# Shaping a minibinder for PqqD

The surface in question lies on coenzyme PQQ synthesis protein D (PqqD) from Hathewaya histolytica. It spans several helices and a stretch of strand, mixing aromatic and aliphatic side chains with charged ones. The binder is a 93-residue miniprotein.

Target sequence: MKRGNNIKRNDNFLLYVPHIKHKEWELRKGNIVLFFRHDKVIEKVMAWLFNKPTVTDIKLDKISSQVWLLIDDKKNILEIAEKIRENTKDNLEISSKRLILFLRYLCSKGWIYFTK

Starting binder: EEEEEEEEEESREERLERLLEMMEKVEDFVDLLLALGLPSDEIIESFLEYADWQFPEITPPGGVINFDDPFDDELEALWRSFMRRLRRRLRRA

Here is the predicted structure of the unmutated complex.
């Protein structure tokens, strides 16, 4: 999905359902950690040359982690925004806007996708 | 100096500095690959994919993605331009 998909951004995007595409993650004390493995022989050689690990992890903050856990292939973006509003003390309009920006980021990285 | 001070205080300017430092490291490794006379197209593409993958690790402070500020479009544009330039350079070699 490219960032320039204006049709999705204009057409009731709150009714779209997000889905997790990146499968390697776990929950550690309330924070989601995503794991990215570089297992090809070429990647192992480069990791060895650069003195870098062959597995990279990226942690989501508390709110991002709550959003990630709410992605269940069933809730649309509006329903997720309602759940997050309970924790952020913002009204629904503000919560929905913040959520949309965050979900577009995750989609641009290829970690989630949308249906409908 | 404490390595743990990256938690919540990193400004946009500090993130730019880290991005520029990574660009320099990636470019140094490109120079090494070229000096070694290595590569097949497969090795070049695997390296560029690995390097591109480092961007999400570097831009968020301390490798933590924040809900309200996960990414700066200007920093991503800078990184994409850099990677495009590197790809062009490696294909000429």
């Amino acid at each position: 999905m490219k960032r320039g998909n204006n049709i999705k951004r204009n057409d009731n995007f709150l009714l779209y359902v997000p889905h997790i595409k990146h499968k390697e993650w776990e929950l550690r004390k309330g924070n989601i950690v995503l794991f990215f493995r570089h297992d090809k022989v070429i990647e192992k050689v480069m990791a060895w040359l650069f003195n870098k690990p062959t597995v990279t992890d990226i942690k989501l903050d508390k709110i991002s982690s709550q959003v990630w856990l709410l992605i269940d292939d069933k809730k649309n973006i509006l329903e997720i925004a309602e759940k997050i509003r309970e924790n952020t003390k913002d009204n629904l309009e503000i919560s929905s806007k913040r959520l949309i920006l965050f979900l577009r980021y995750l989609c641009s990285k290829g970690w989630i996708y949308f249906t409908k | 100096e404490e390595e743990e001070e990256e938690e919540e205080e990193e400004s946009r300017e500090e993130r730019l500095e880290r991005l520029l430092e990574m660009m320099e490291k990636v470019e140094d490794f490109v120079d090494l690959l070229l000096a070694l006379g290595l590569p097949s197209d497969e090795i070049i593409e695997s390296f560029l994919e690995y390097a591109d993958w480092q961007f999400p690790e570097i831009t968020p402070p301390g490798g933590v993605i924040n809900f309200d500020d996960p990414f700066d479009d200007e920093l991503e544009a800078l990184w994409r331009s850099f990677m495009r330039r590197l790809r062009r350079r490696l294909r000429r070699a």

Every structure and outcome here is computed, with nothing measured. Each mutant is built on the best design so far, the incumbent, and compared with it.

## The binder's helices and connecting loop

The starting design has no reliably predicted position on the target, so its contacts are unknown. The first mutant makes one swap, M83R, in the binder's third helix. For predicted binding, it is inconsequential. Arg83 finds no lasting partner, and the start stays.

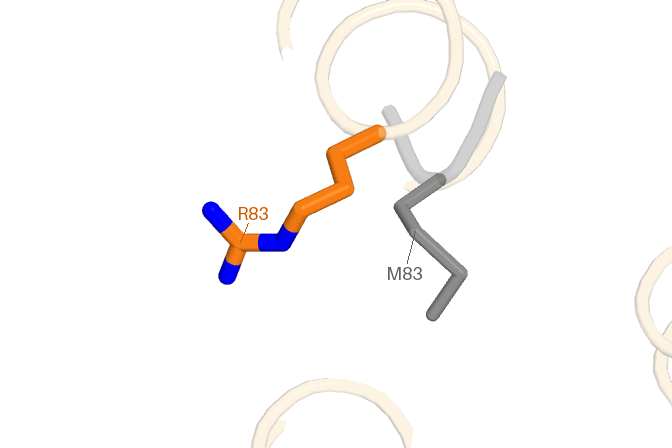
M83R has no target residue near enough to draw; close-ups show old side chains in gray, new ones in orange and target residues in blue. Throughout, dashed lines are the polar contacts of just the one model drawn; only those that persist from model to model count as bonds in the text.

Next come S46T and Q54D in the second helix, I65F in the loop after it, and E76D in the third helix. My read of the prediction: probably a loss in affinity. Placement remains uncertain, so contacts cannot say why.

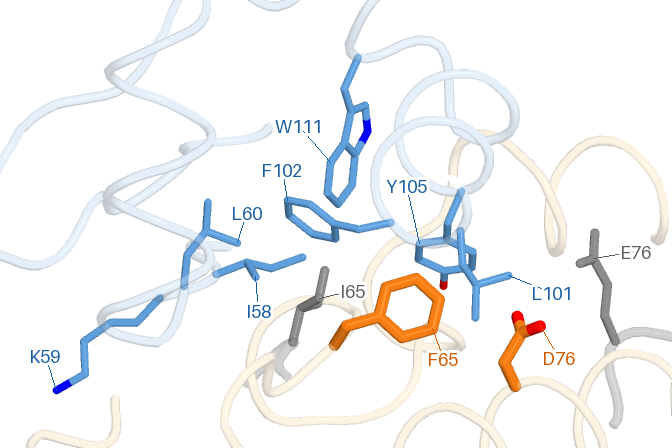
I65F and E76D, with target residues including Ile58, Leu60, Tyr105 and Trp111.

F67A cuts a ring in the binder's loop down to a methyl group. Against the incumbent, the predicted advantage goes to the incumbent. The mutant has no dependable pose either, though losing hydrophobic surface is a plausible cost.

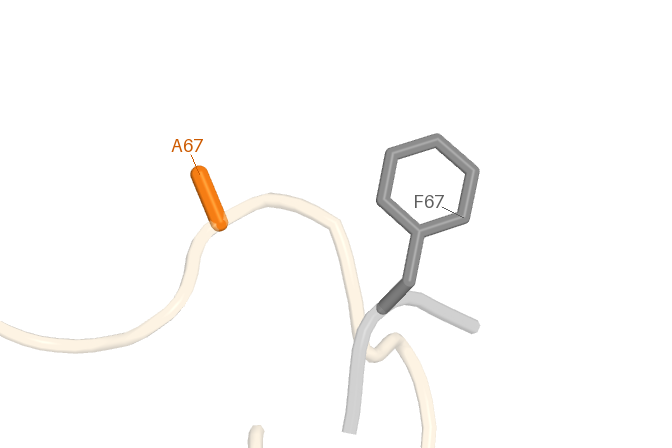
F67A, with the old binder laid onto the new pose and no target residue near enough to draw.

S46E, F47Y, Y50F and F55Y add a charge and rearrange hydroxyls along the binder's second helix. For modelled binding, the set makes little difference. The complex stays unresolved, and the swaps are dropped.

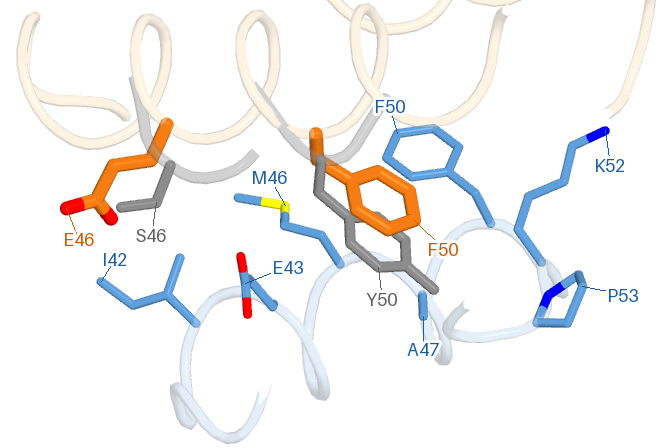
Y50F and S46E, with target residues including Ile42, Glu43, Met46 and Phe50.

E57D shortens an acidic side chain on the same helix. I read the prediction as probably no real change in affinity. The charge is preserved, and the binder still has no settled position.

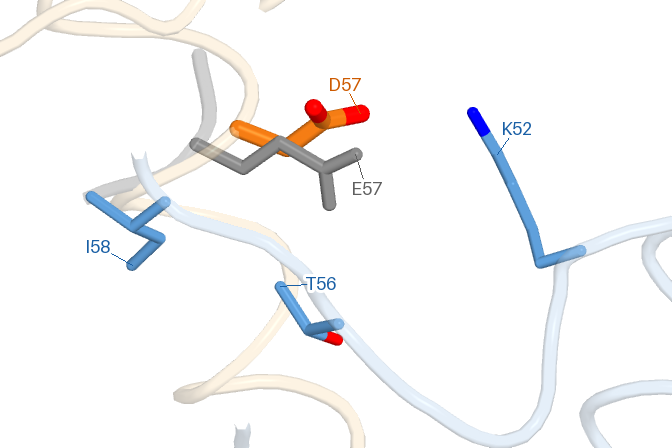
E57D, with the target's Lys52, Thr56 and Ile58.

M22E and Y50K put charges into the binder's first and second helices, while F67L shrinks the loop residue. The computed comparison favors the incumbent. Trading hydrophobic surface for charge may hurt, but there is no trustworthy pose to check.

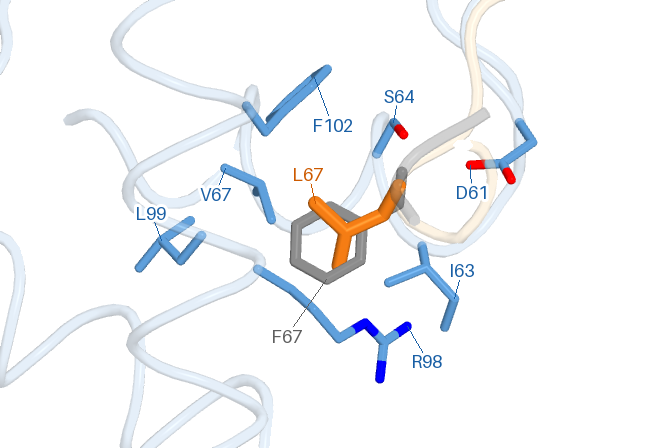
F67L, with target residues including Ile63, Val67, Leu99 and Phe102.

## The second helix and its neighbors

E49N, Q54L and P56V all alter the binder's second helix, whose contacts are so far undefined. For predicted binding, the trio is hugely beneficial, and this mutant becomes the incumbent.

A credible pose appears. Leu54 rests against the target's Phe50, Val56 meets the target's Ile58 and Trp111, and Asn49 grazes the target's Glu43. The added hydrophobic surface probably helps, and removing proline may steady the helix, but no swap can take sole credit.

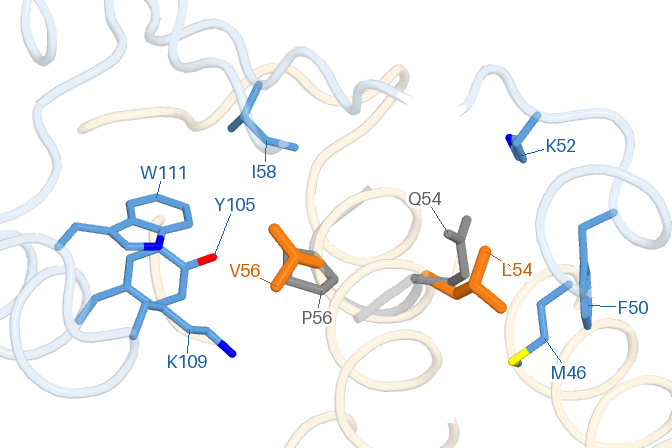
P56V and Q54L, with target residues including Phe50, Ile58 and Trp111.

W53F shrinks a binder ring that lies against the target's Phe36, His38 and Trp111. My read of the model: probably a gain in affinity, so the swap is kept.

Phe53 retains the target's Phe36 and His38 and exchanges Trp111 for Thr56. The binder's Asp52 gains a salt bridge to the target's Lys109, and its Leu54 reaches the target's Lys52. The smaller ring may let the helix seat more snugly.

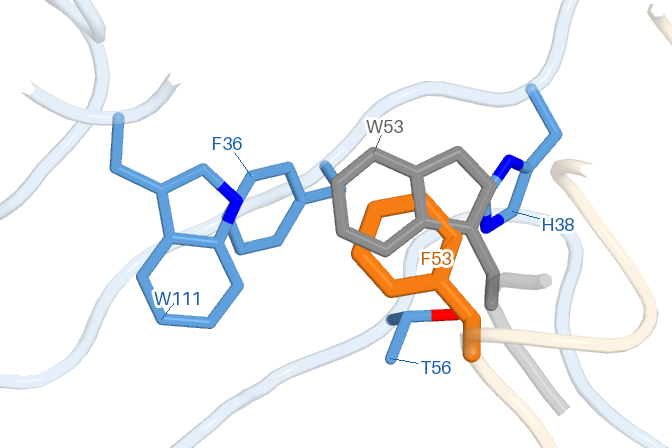
W53F, with the target's Phe36, His38, Thr56 and Trp111.

The next mutant combines E4S, F47V, A51V and F53W. The binder's Glu4 has no steady partner, Phe47 leans on the target's Met46, Ala51 brushes it, and Phe53 sits as just described. Predicted binding plainly favors the incumbent.

Both valines keep their predecessors' contacts, but the pose moves and the target's Thr56 loses the binder's residues 53 and 57. That fits a preference for phenylalanine at 53, though the other swaps may contribute.

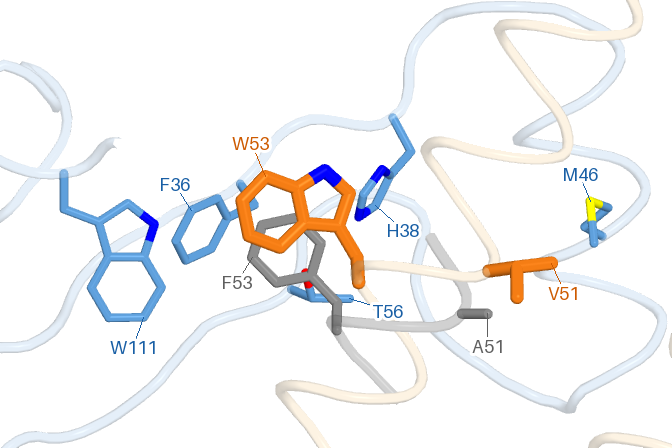
F53W and A51V, with target residues including Phe36, His38, Met46 and Thr56.

Now take Y50F, L54W, P61F and G63E. The binder's Tyr50 nestles among the target's His38, Glu43, Met46 and Ala47, and Leu54 touches the target's Phe50 and Lys52. In the binder's loop, Pro61 meets the target's Ile58 and Tyr105, while Gly63 has no regular partner. For modelled binding, the combination is very harmful.

The new rings at 50 and 54 keep the same neighbors, and Glu63 gains a backbone hydrogen bond with the target's Lys59. However, Phe61 loses its hold, and the binder's first helix gives up the target's Ile42 and Val45 as the pose shifts. Added bulk may be responsible.

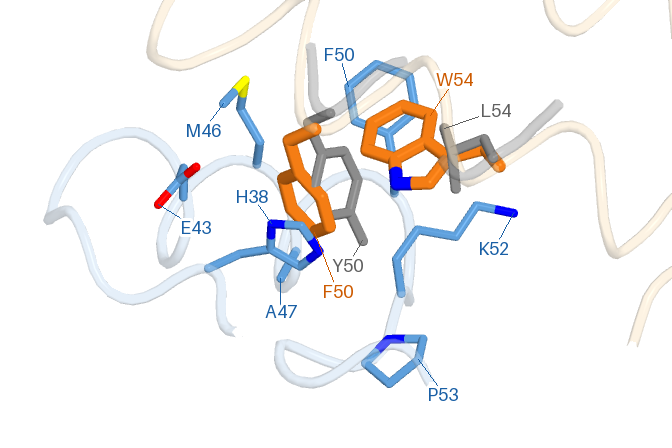
Y50F and L54W, with target residues including His38, Met46, Phe50 and Lys52.

I43V, Y50H and V64I change the binder's Tyr50 again, along with Ile43, which touches the target's Ile42, and Val64, which touches the target's Ile63. I read this prediction as probably a large loss in affinity.

Val43 keeps its contact, but His50 loses the target's Glu43 and Ala47, and Ile64 only skims the target's Asp61 and Phe102. The smaller, more polar histidine may fill tyrosine's site poorly, though it is not tested alone.

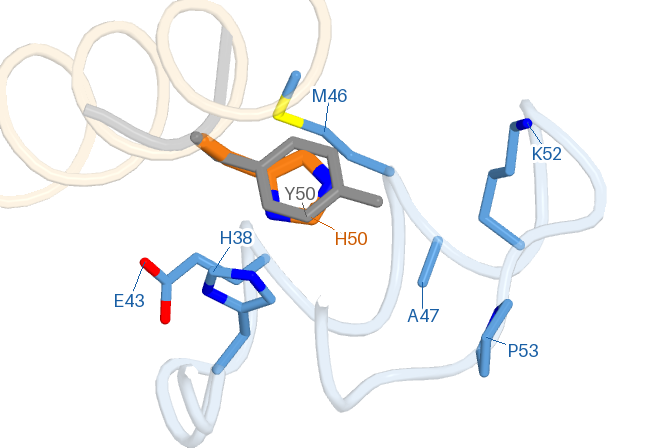
Y50H, with target residues including His38, Glu43, Met46 and Ala47.

## Around the long loop

I43V returns with F71G, L75D and M83R. Of the binder residues replaced, only Ile43 has a steady partner, the target's Ile42. The predicted advantage goes to the mutant, and all four swaps carry forward.

Val43 holds that contact, Gly71 grazes the target's Tyr105, and Asp75 and Arg83 stay unengaged. The pose shifts, laying the binder's Val64 along the target's Lys59, Leu60 and Asp61, while the binder's Asp52 salt bridge and Pro61 contact with the target's Tyr105 disappear. Glycine may free the loop to resettle, but the contacts single out no cause.

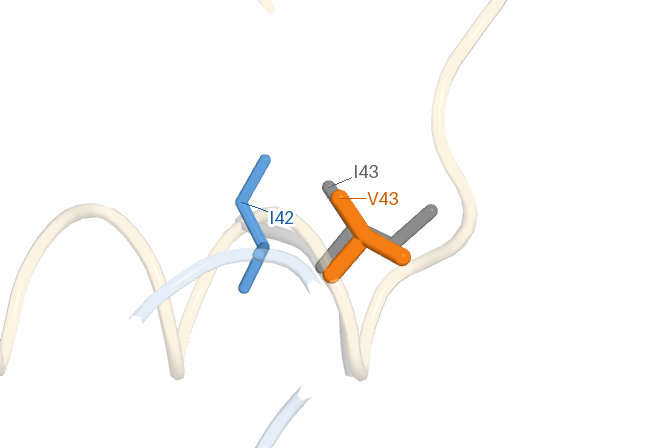
I43V, with the target's Ile42.

F67W enlarges a binder ring surrounded by the target's Ile63, Ser64, Val67, Arg98, Leu99 and Phe102, at a position making backbone hydrogen bonds to the target's Asp61 and Ser64. For predicted binding, the swap is inconsequential, and Phe67 stays.

Trp67 keeps those bonds and reaches the target's Ile84, but stops packing against Ser64. The binder's Asp68 trades its salt bridge with the target's Arg98 for a backbone hydrogen bond. Gains and losses seem to cancel.

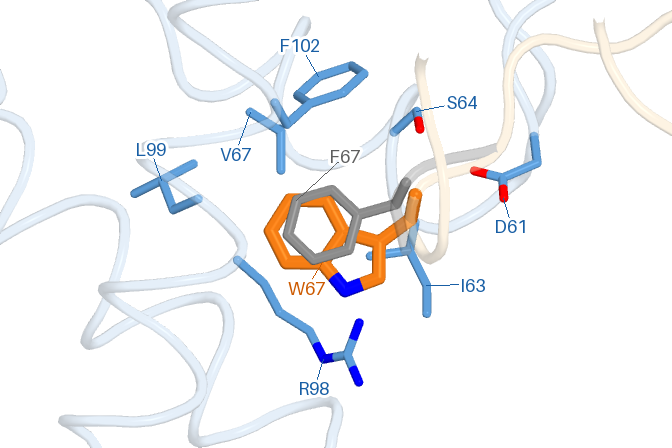
F67W, with target residues including Ile63, Val67, Arg98 and Phe102.

S46N, Y50A and F67Y alter the binder's Ser46, which touches the target's Lys40, plus Tyr50 and Phe67 in the sites already described. My read of the computation: probably a steep loss in affinity.

Asn46 keeps its partner, Ala50 loses the target's His38 and Ala47, and Tyr67 merely brushes the target's Arg98 in a shifted pose. Since tryptophan fits at 67, a hydroxyl in a greasy pocket is a likelier problem than size. Removing the ring at 50 could matter as much.

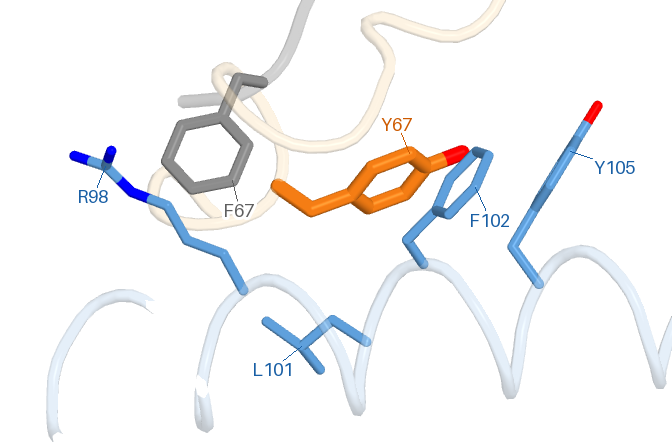
F67Y, with the old binder laid onto the new pose, beside the target's Arg98, Leu101, Phe102 and Tyr105.

D69E lengthens a binder loop residue with no lasting target contact. Against the incumbent, predicted binding is a tie. Glu69 is equally unengaged, which probably explains it, and Asp69 stays.

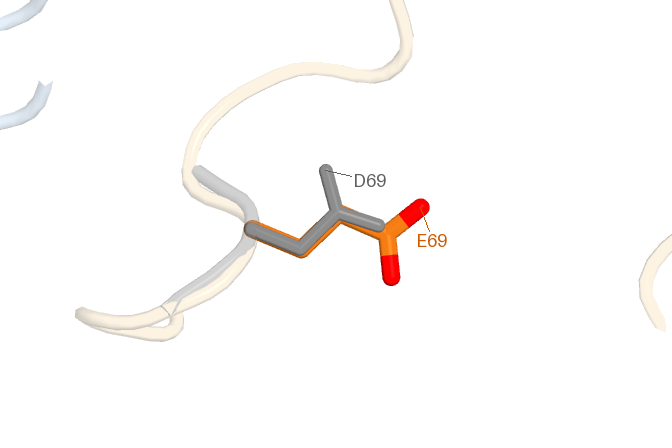
D69E, with no target residue near enough to draw.

Y50L, F53R, V56I and I65T span helix and loop. The binder's Tyr50 and Phe53 flank the target's His38, and Val56 touches the target's Ile58. The binder's Ile65 lies against the target's Ile58, Leu60, Tyr105 and Trp111, with backbone hydrogen bonds to Lys59 and Asp61. For predicted binding, the set is severely harmful.

No reliable pose survives. Losing both rings while making position 65 polar probably removes too much hydrophobic packing, though the blame cannot be divided.

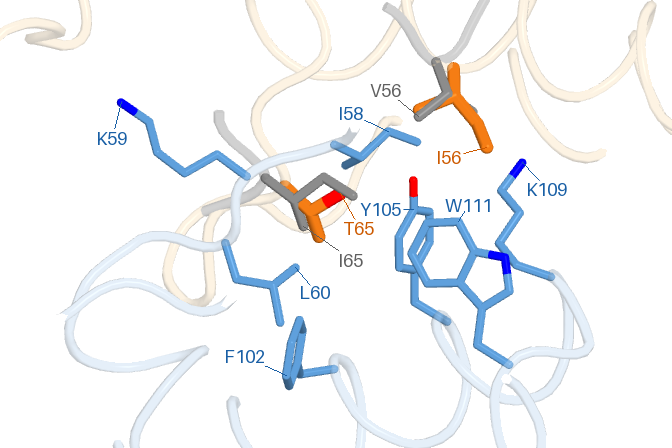
I65T and V56I, with target residues including Ile58, Leu60, Tyr105 and Trp111.

## What PqqD wants

The best design carries I43V, E49N, W53F, Q54L, P56V, F71G, L75D and M83R. Its interface is confidently modelled, and its predicted binding is far better than the start's.

Final binder: EEEEEEEEEESREERLERLLEMMEKVEDFVDLLLALGLPSDEVIESFLNYADFLFVEITPPGGVINFDDPGDDEDEALWRSFRRRLRRRLRRA

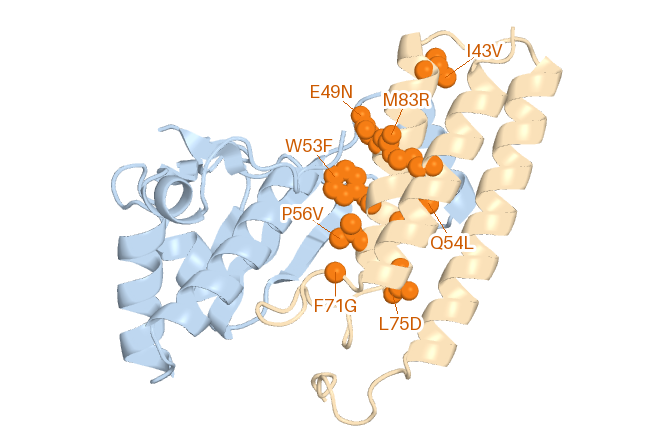
The whole final complex, with the target pale blue, the binder pale orange and side chains that differ from the start as orange spheres.

The predictions favor a hydrophobic face on the binder's second helix: tyrosine at 50 by the target's His38 and Met46, phenylalanine at 53 by the target's Phe36, and aliphatic residues at 54 and 56 for the target's Phe50 and Ile58. The binder's Met22, Val26 and Phe29 extend this cover over the target's helix from Ile42 to Phe50.

In the binder's loop, they favor isoleucine at 65, its backbone paired with the target's strand, and phenylalanine or tryptophan at 67, between the target's Ile63 and Phe102. Salt bridges link the binder's Glu57, Asp68 and Glu76 to the target's Lys52, Arg98 and Lys109, respectively.

The clearest thing to avoid is tryptophan at binder position 53. With less certainty, because these swaps came in groups, the predictions also discourage replacing the binder's Tyr50, adding bulk at 54 or 61, and putting polar side chains at 53, 65 or 67.